The target is a bacterial 4Fe-4S dicluster domain-containing protein.

Target sequence: MLGLLRAFFGGAAEQAALRPPGALDERRLLAACIKCGRCMEVCPYRSIAPAAFGEGPLYGTPLVYPLRRPCYLCMKCPPVCPTGALRPVEREEVSMGLARIIESTCLSYNDTLCNLCYKKCPLKGRAVDLDDELRPFIIDDGCTGCGVCLYVCPTEPRSIAIESGRGL

Starting nanobody, numbered sequentially along the chain: QVQLQESGGGLVQPGGSLRLSCAASGLTDGINIMSWYRQAPGKERELVATTNLNSGRIQYADSVKGRFTISRDNAKNTVSLQMNSLKPEDTAVYYCNLAELLDGLRRDYWGQGTQVTVSS

Computed backbone of the complex, before any changes:
């Protein structure tokens, strides 16, 4: 059953994996992470999984796959990181990526009412808001890239992507 | 039932100021977006400023940024538009709008409009 869904999508997700809140840039994260799994154990949503791919230092490092389980910004993972691979960071200053709305397929931009990404955003009003036509828009300075909006988007494929710049 | 009452329009010289007000009654617990629009003769209606009454976020059209300020009083029932450094191109009928989203349904409510004329 799950293998069929994976084969149907062709393997690599249309959405790249993200790093948990507070992650250093890739070079420093790969050097600092000891793959202890503490961030994964503490996550109440089980949103953090070990990289099951990649060579050497990448394997076993923490990833978030937002189409599977997004980050809800509970902020429990950075304090348990023993090496600072996940650094202390304020909730509103988290930078996992930036959400982008694909207007060509978004229901709200195509004459169908939808507000789920706004309604479910942990930082609604700061990261995402609604315009005068009740269409959602992303606020670049406020978006943390947590992936909740992508997760709750009702279209298939989703009309939201999270861009992290990490190449995962 | 939502009702909107506009006030504050008038005639002013270039560089002058006006303050428009929109008093709303009957607001619901849904999502409520209040906006000011304007329409000059022979032109399409355009957005001037908007605020989400739920989040407090404000957006301005580029043509009015830095000159116009939208605000609301502590009772949340009146939204005002302070218009400074007025130019002749600001001449238009100004409309207050409420876009309501409740139970998956959108409703729009409009004021009757108030004339703003900027002329020497």
């Amino acid at each position: 059953m799950l293998g069929l869904l994976r084969a149907f999508f062709g393997g690599a997700a249309e959405q790249a994996a993200l790093r948990p809140p507070g992650a250093l840039d890739e070079r420093r994260l790969l050097a600092a992470c000891i793959k202890c799994g503490r961030c994964m154990e503490v996550c109440p949503y089980r949103s953090i999984a070990p990289a099951a791919f990649g060579e050497g230092p990448l394997y076993g490092t923490p990833l978030v796959y937002p189409l599977r389980r997004p980050c809800y910004l509970c902020m429990k993972c950075p304090p348990v990181c023993p090496t600072g691979a996940l650094r202390p960071v304020e909730r509103e200053e988290v930078s996992m990526g930036l959400a982008r709305i694909i207007e060509s397929t978004c229901l709200s931009y195509n004459d169908t009412l939808c507000n789920l990404c706004y309604k479910k955003c942990p930082l609604k009003g700061r990261a995402v808001d609604l315009d005068d036509e009740l269409r959602p828009f992303i606020i670049d300075d406020g978006c943390t890239g947590c992936g909740v909006c992508l997760y709750v988007c009702p279209t298939e494929p989703r009309s939201i992507a999270i861009e992290s710049g990490r190449g995962l | 039932q939502v009702q909107l009452q506009e006030s504050g329009g008038g005639l002013v010289q270039p560089g002058g100021s006006l303050r428009l007000s929109c008093a709303a009654s009957g607001l619901t617990d849904g999502i409520n977006i209040m906006s000011w629009y304007r329409q000059a003769p022979g032109k399409e209606r355009e957005l001037v400023a908007t605020t989400n009454l739920n989040s407090g976020r404000i957006q301005y059209a580029d043509s009015v940024k830095g000159r116009f300020t939208i605000s609301r009083d502590n009772a949340k029932n009146t939204v005002s538009l302070q218009m400074n450094s007025l130019k002749p191109e600001d001449t238009a009928v100004y409309y207050c709008n409420l876009a309501e989203l409740l139970d998956g349904l959108r409703r729009d409510y409009w004021g009757q409009g108030t004339q703003v004329t900027v002329s020497s």

All structures and binding outcomes here come from computed models of the complex, not from measurements.

The first mutant changes the binder's arginine 57 to lysine and leucine 101 to valine, and is predicted to bind far worse than the starting design. Arg57 in CDR2 originally lies against the target's Asp129 and Ile139, and Leu101 in CDR3 against its Leu113 and Asn115. Both replacements are shorter and may lack the reach, but the mutant has no reliable pose, and the two effects cannot be separated.

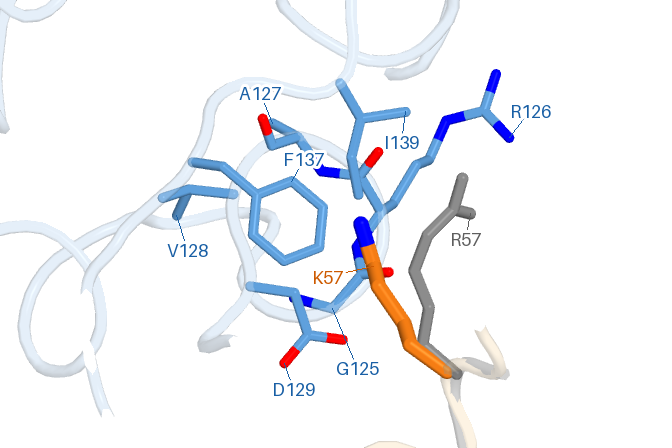
Arginine 57 to lysine, overlaid on the starting pose near target Asp129 and Ile139, with the old side chain gray, the new one orange and target residues blue. Only one of the repeated predictions is pictured each time, with dashes for its possible hydrogen bonds; the text follows the consensus of the predictions, so the two can differ.

Changing leucine 101 to tryptophan alone also comes out far behind the start in the prediction. With no dependable model of the complex, the inference is that the spot leucine occupies beside target Leu113 and Asn115 is unsuited to a large, rigid ring.

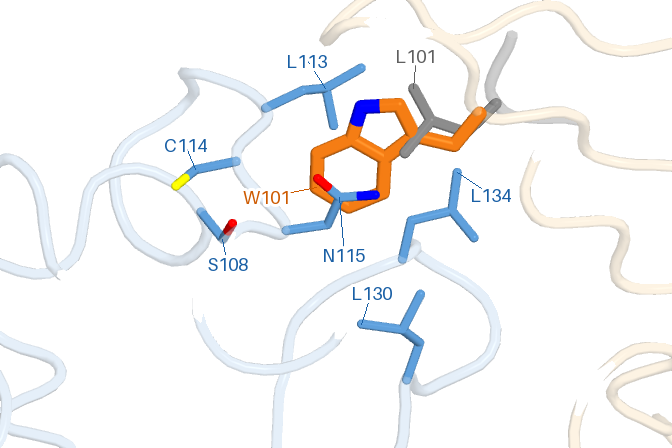
Leucine 101 to tryptophan, with target Leu113, Asn115 and Leu134.

Leucine 101 to threonine, paired with arginine 106 to tyrosine, gives much weaker predicted binding. In the starting CDR3, Arg106 rests against target Leu113, Glu133 and Leu134 and hydrogen-bonds to the Glu133 backbone. The mutant cannot be placed with confidence. Tyrosine may be too stiff to reproduce that bond, while threonine offers target Leu113 less nonpolar surface than leucine does.

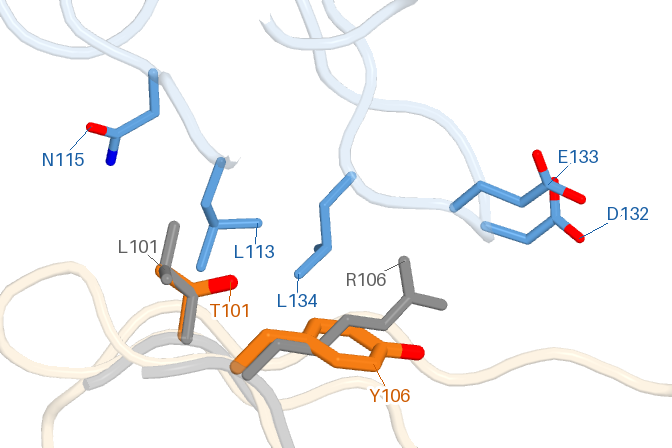
Arginine 106 to tyrosine and leucine 101 to threonine, overlaid on the starting pose by target Leu113, Asn115 and Glu133.

In CDR1, isoleucine 31 to tyrosine with serine 35 to tyrosine is predicted to bind far worse than the start. Binder Ile31 makes hydrophobic contact with target Tyr118 and Leu130, whereas Ser35 only grazes target Asp132. Either new ring could crowd the interface, though the modelled complex is too uncertain to show it.

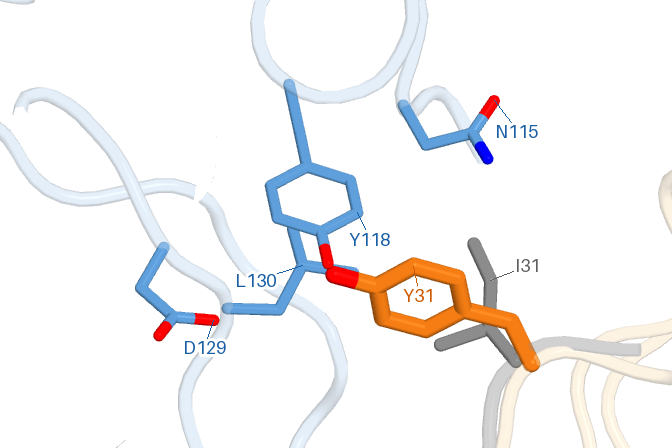
Isoleucine 31 to tyrosine, set on the starting pose beside target Tyr118 and Leu130.

Serine 55 to threonine, in CDR2, comes out far ahead in the prediction. Threonine keeps serine's hydrogen bond to target Asp129 and adds packing against target Tyr118, Lys124 and Gly125. Elsewhere, binder Thr50 gains contact with target Asp132. The extra methyl group probably fills space that serine leaves open, without giving up the hydroxyl that suits a carboxylate. This mutant becomes the current lead.

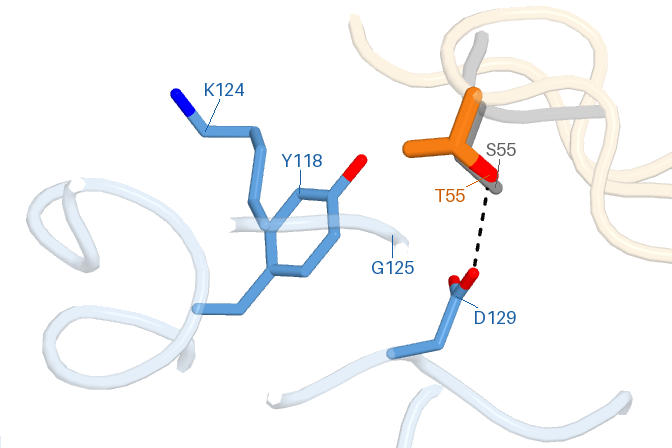
Serine 55 to threonine, among target Tyr118, Lys124, Gly125 and Asp129.

Taking threonine 55 to alanine leaves the design far behind the current lead in the prediction, without a trustworthy pose. Alanine cannot hydrogen-bond to target Asp129 and has less surface to offer target Tyr118, Lys124 and Gly125. Since the similarly small serine supports a defined complex, the missing hydroxyl is the likelier cause.

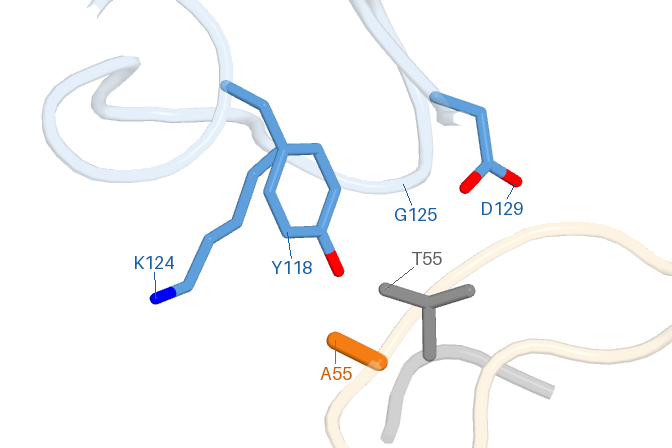
Threonine 55 to alanine, with target Tyr118, Lys124, Gly125 and Asp129.

A mutant combining leucine 101 to methionine and arginine 106 to lysine is predicted to bind better. Met101 meets the same target residues as leucine, Leu113 and Asn115. Lys106 retains the hydrogen bond to the target's Glu133 backbone and the contact with its Leu134, while trading packing on target Glu133 for Leu113. Flexible, unbranched chains may settle more comfortably on this leucine-rich patch, but neither mutation can be credited alone. Both join Thr55 in the current lead.

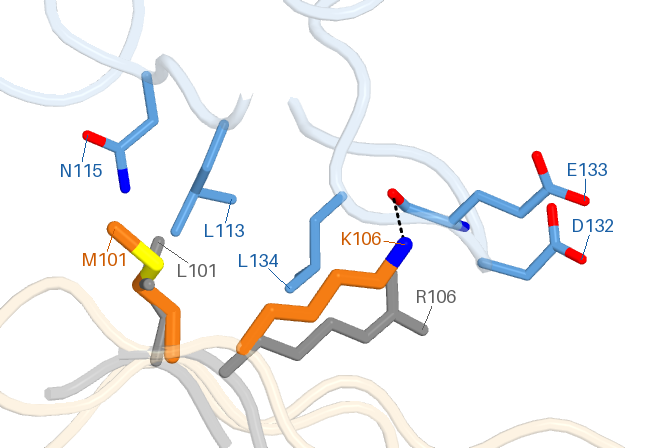
Leucine 101 to methionine and arginine 106 to lysine, with target Leu113, Asn115, Glu133 and Leu134.

With isoleucine 31 to valine and methionine 101 to phenylalanine, predicted binding is far worse. No clear binding mode emerges. Valine trims the side chain that meets target Tyr118 and Leu130, and phenylalanine brings a ring to the position facing target Leu113 and Asn115. A poorly fitting ring would echo the tryptophan result, although the valine may contribute too.

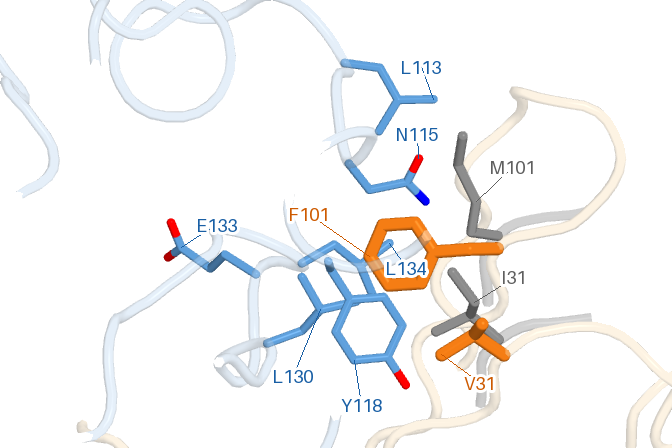
Isoleucine 31 to valine and methionine 101 to phenylalanine, overlaid on the lead's pose near target Leu113, Asn115, Tyr118 and Leu130.

The CDR2 pair threonine 50 to lysine and arginine 57 to histidine falls far behind in the prediction. In the current lead, Thr50 touches target Asp132, and Arg57 spans target Asp129 and Ile139. Lysine might complement the aspartate's charge yet be too long for the space, and histidine lacks arginine's reach and dependable positive charge. The model is too unsure of the complex to distinguish these explanations.

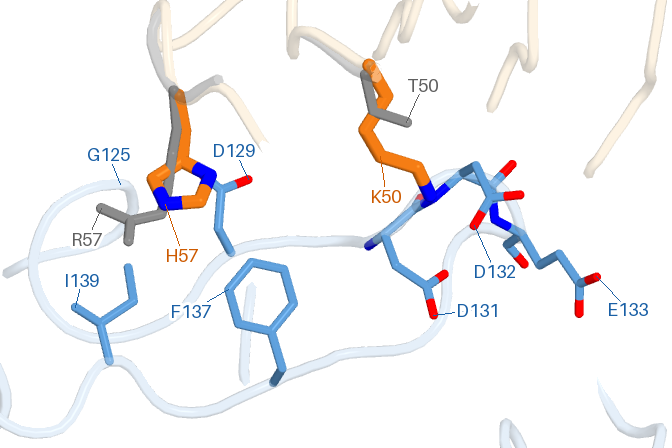
Threonine 50 to lysine and arginine 57 to histidine, set on the lead's pose by target Asp129, Asp132 and Ile139.

Threonine 55 to histidine together with glutamine 59 to leucine is predicted to bind much worse, and its placement is unreliable. Histidine replaces the hydroxyl bonded to target Asp129 with a ring that may not fit beside target Tyr118 and Gly125. Leucine alters the CDR2 side chain that rests on target Phe137, and its share of the loss is unknown.

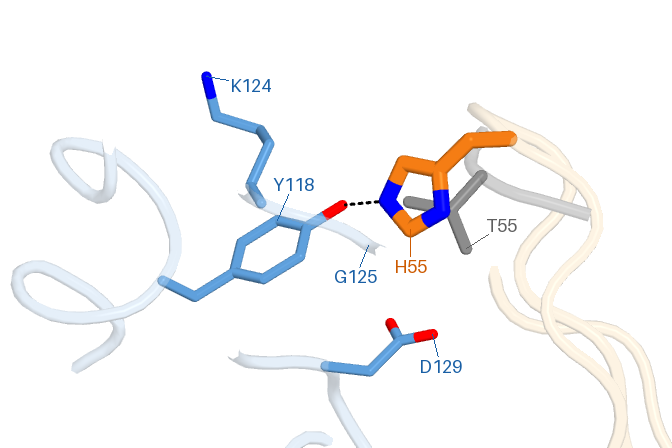
Threonine 55 to histidine, near target Tyr118, Gly125 and Asp129.

The prediction puts threonine 55 to proline far behind the current lead as well, with no convincing complex. Proline has no hydroxyl for target Asp129 and may also distort the CDR2 backbone. As with alanine, the result suggests that small size is not enough here.

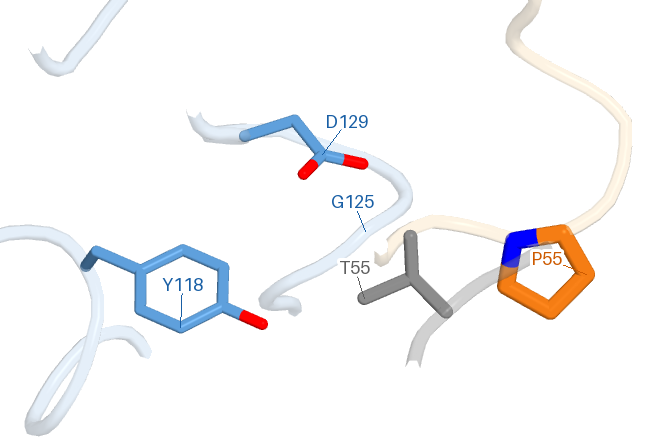
Threonine 55 to proline, overlaid on the lead's pose with target Tyr118, Gly125 and Asp129.

Asparagine 54 to serine plus glutamine 59 to arginine comes out about level in the prediction. Binder position 54, in CDR2, only brushes target Tyr118 with either residue, and Arg59 lies on target Phe137 as glutamine does. Binder Ile31 gains contact with target Asn115, while binder Arg57 adds a salt bridge to target Asp129 and a hydrogen bond to the target's Gly125 backbone. These extra contacts bring no clear predicted advantage, and neither mutation is carried forward.

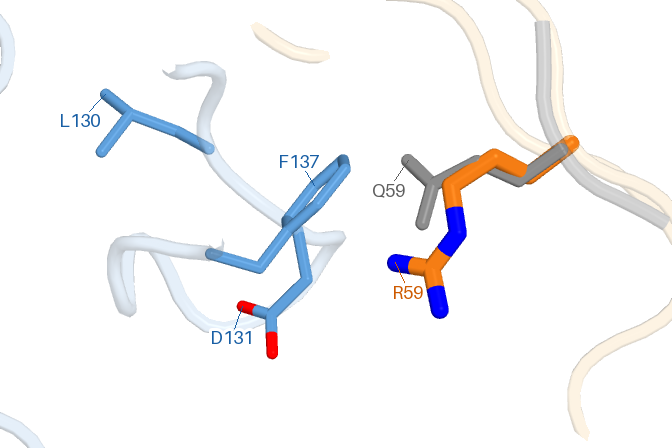
Glutamine 59 to arginine, with target Leu130, Asp131 and Phe137.

On its own, serine 35 to glycine is predicted to bind far worse. Ser35 has only marginal contact with target Asp132 and the mutant has no reliable pose, so the contacts do not explain the loss. Glycine might loosen the nanobody's own structure at this point.

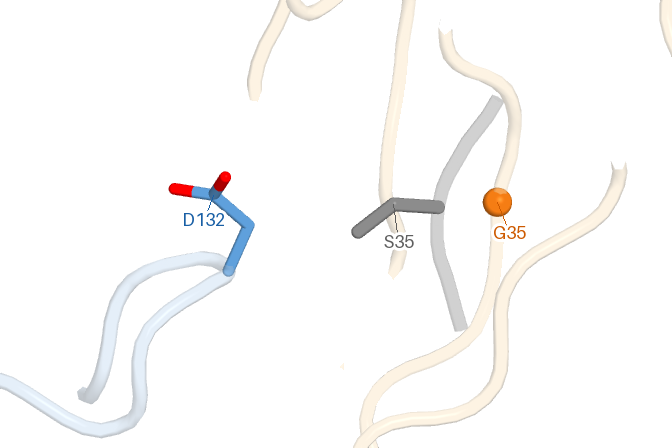
Serine 35 to glycine, set on the lead's pose next to target Asp132.

Glutamine 59 to glycine lands far behind in the prediction, leaving the binding mode uncertain. It removes the side chain that covers target Phe137. Because both glutamine and arginine maintain that contact, a long side chain able to lie along the ring seems useful, though added backbone flexibility could also matter.

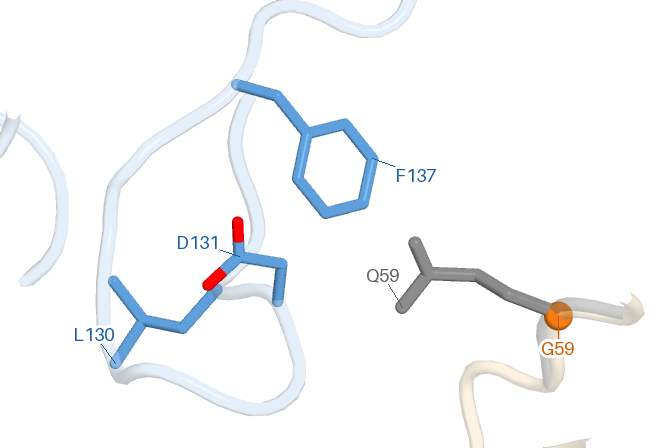
Glutamine 59 to glycine, overlaid on the lead's pose near target Leu130, Asp131 and Phe137.

Predicted binding is much worse for serine 35 to isoleucine with leucine 105 to phenylalanine. In the current lead, Ser35 scarcely reaches target Asp132, and Leu105 in CDR3 only skims target Leu113. Such light contacts do not account for the drop. Added bulk may be responsible, but there is no credible mutant pose to check.

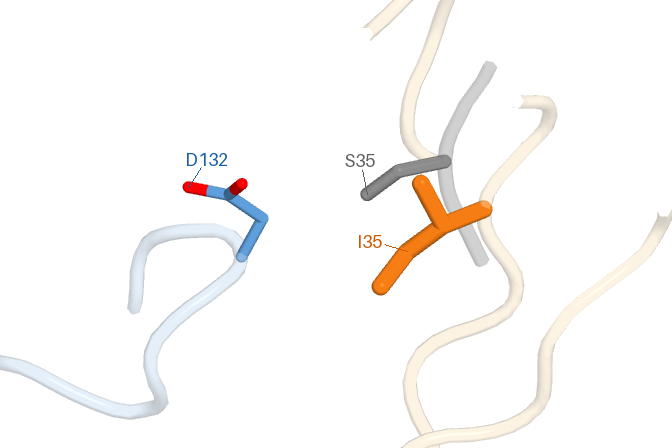
Serine 35 to isoleucine, beside target Asp132.

Isoleucine 31 to glutamate with asparagine 52 to threonine comes out far behind in the prediction, with no well-defined complex. Glutamate puts a charge where isoleucine meets target Tyr118 and Leu130. In CDR2, Asn52 hydrogen-bonds to target Tyr118 and Asp129, an arrangement the shorter threonine may be unable to copy. Either change could be costly.

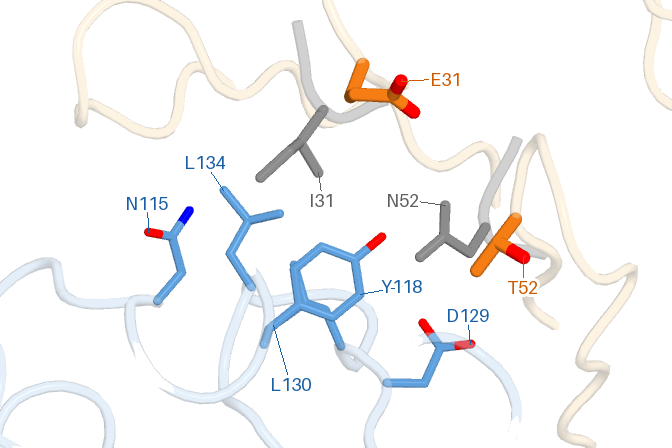
Isoleucine 31 to glutamate and asparagine 52 to threonine, set on the lead's pose by target Tyr118, Asp129 and Leu130.

Changing asparagine 52 to methionine and alanine 99 to isoleucine yields a mutant predicted to bind far worse. Methionine cannot reproduce the amide's hydrogen bonds to target Tyr118 and Asp129. Ala99 in CDR3 already touches target Leu134, so isoleucine may overfill that space. Both readings are inferences, as the mutant's position on the target is unresolved.

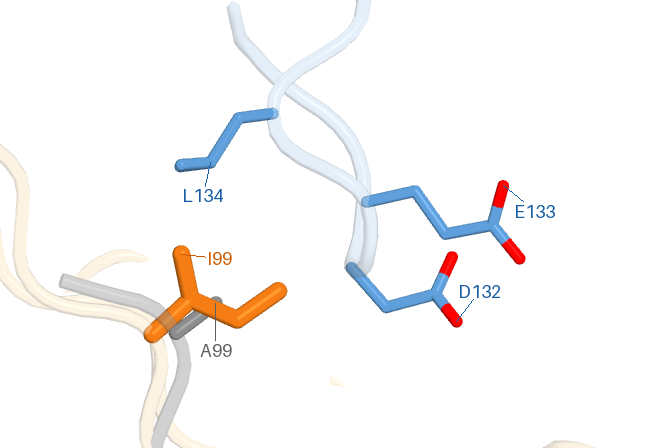
Alanine 99 to isoleucine, overlaid on the lead's pose near target Asp132, Glu133 and Leu134.

The best design in the series carries serine 55 to threonine, leucine 101 to methionine and arginine 106 to lysine. It is predicted to bind far better than the start, and its interface is modelled with confidence.

Final sequence: QVQLQESGGGLVQPGGSLRLSCAASGLTDGINIMSWYRQAPGKERELVATTNLNTGRIQYADSVKGRFTISRDNAKNTVSLQMNSLKPEDTAVYYCNLAEMLDGLKRDYWGQGTQVTVSS

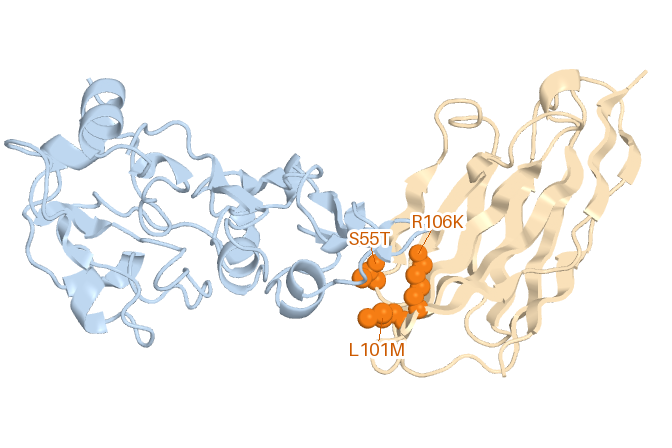
The whole final complex, with the target pale blue, the binder pale orange and the changed side chains Thr55, Met101 and Lys106 as orange spheres.

Around the target's Tyr118 and Asp129, the predictions favor compact hydrogen-bonding side chains in CDR2. The clearest preference is threonine at binder position 55, which combines a hydroxyl with a little packing surface, alongside the amide of Asn52. Longer binder side chains flank them, with Arg57 against target Asp129 and Ile139, and glutamine or possibly arginine at 59 on target Phe137. Target Asp132 takes a hydrogen bond from the binder's framework Tyr37 and sits against binder Leu47 and Thr50.

On the target's more hydrophobic surface, the favored binder residues are aliphatic: Ile31 against target Tyr118 and Leu130, Ile33 and Ala99 against target Leu134, and methionine or leucine at 101 against target Leu113 and Asn115. Binder position 106 suits a long, flexible donor that reaches the target's Glu133 backbone, with Lys106 and Met101 the best pairing tried.

The single mutations argue against losing the hydroxyl at binder position 55, placing tryptophan at 101, or putting glycine at 35 or 59. Bulk at 35, 50 or 99, short branched residues or phenylalanine at 101, and the replacements tried at 31, 52 and 57 also look unfavorable in the predictions, though that evidence comes only from paired mutations.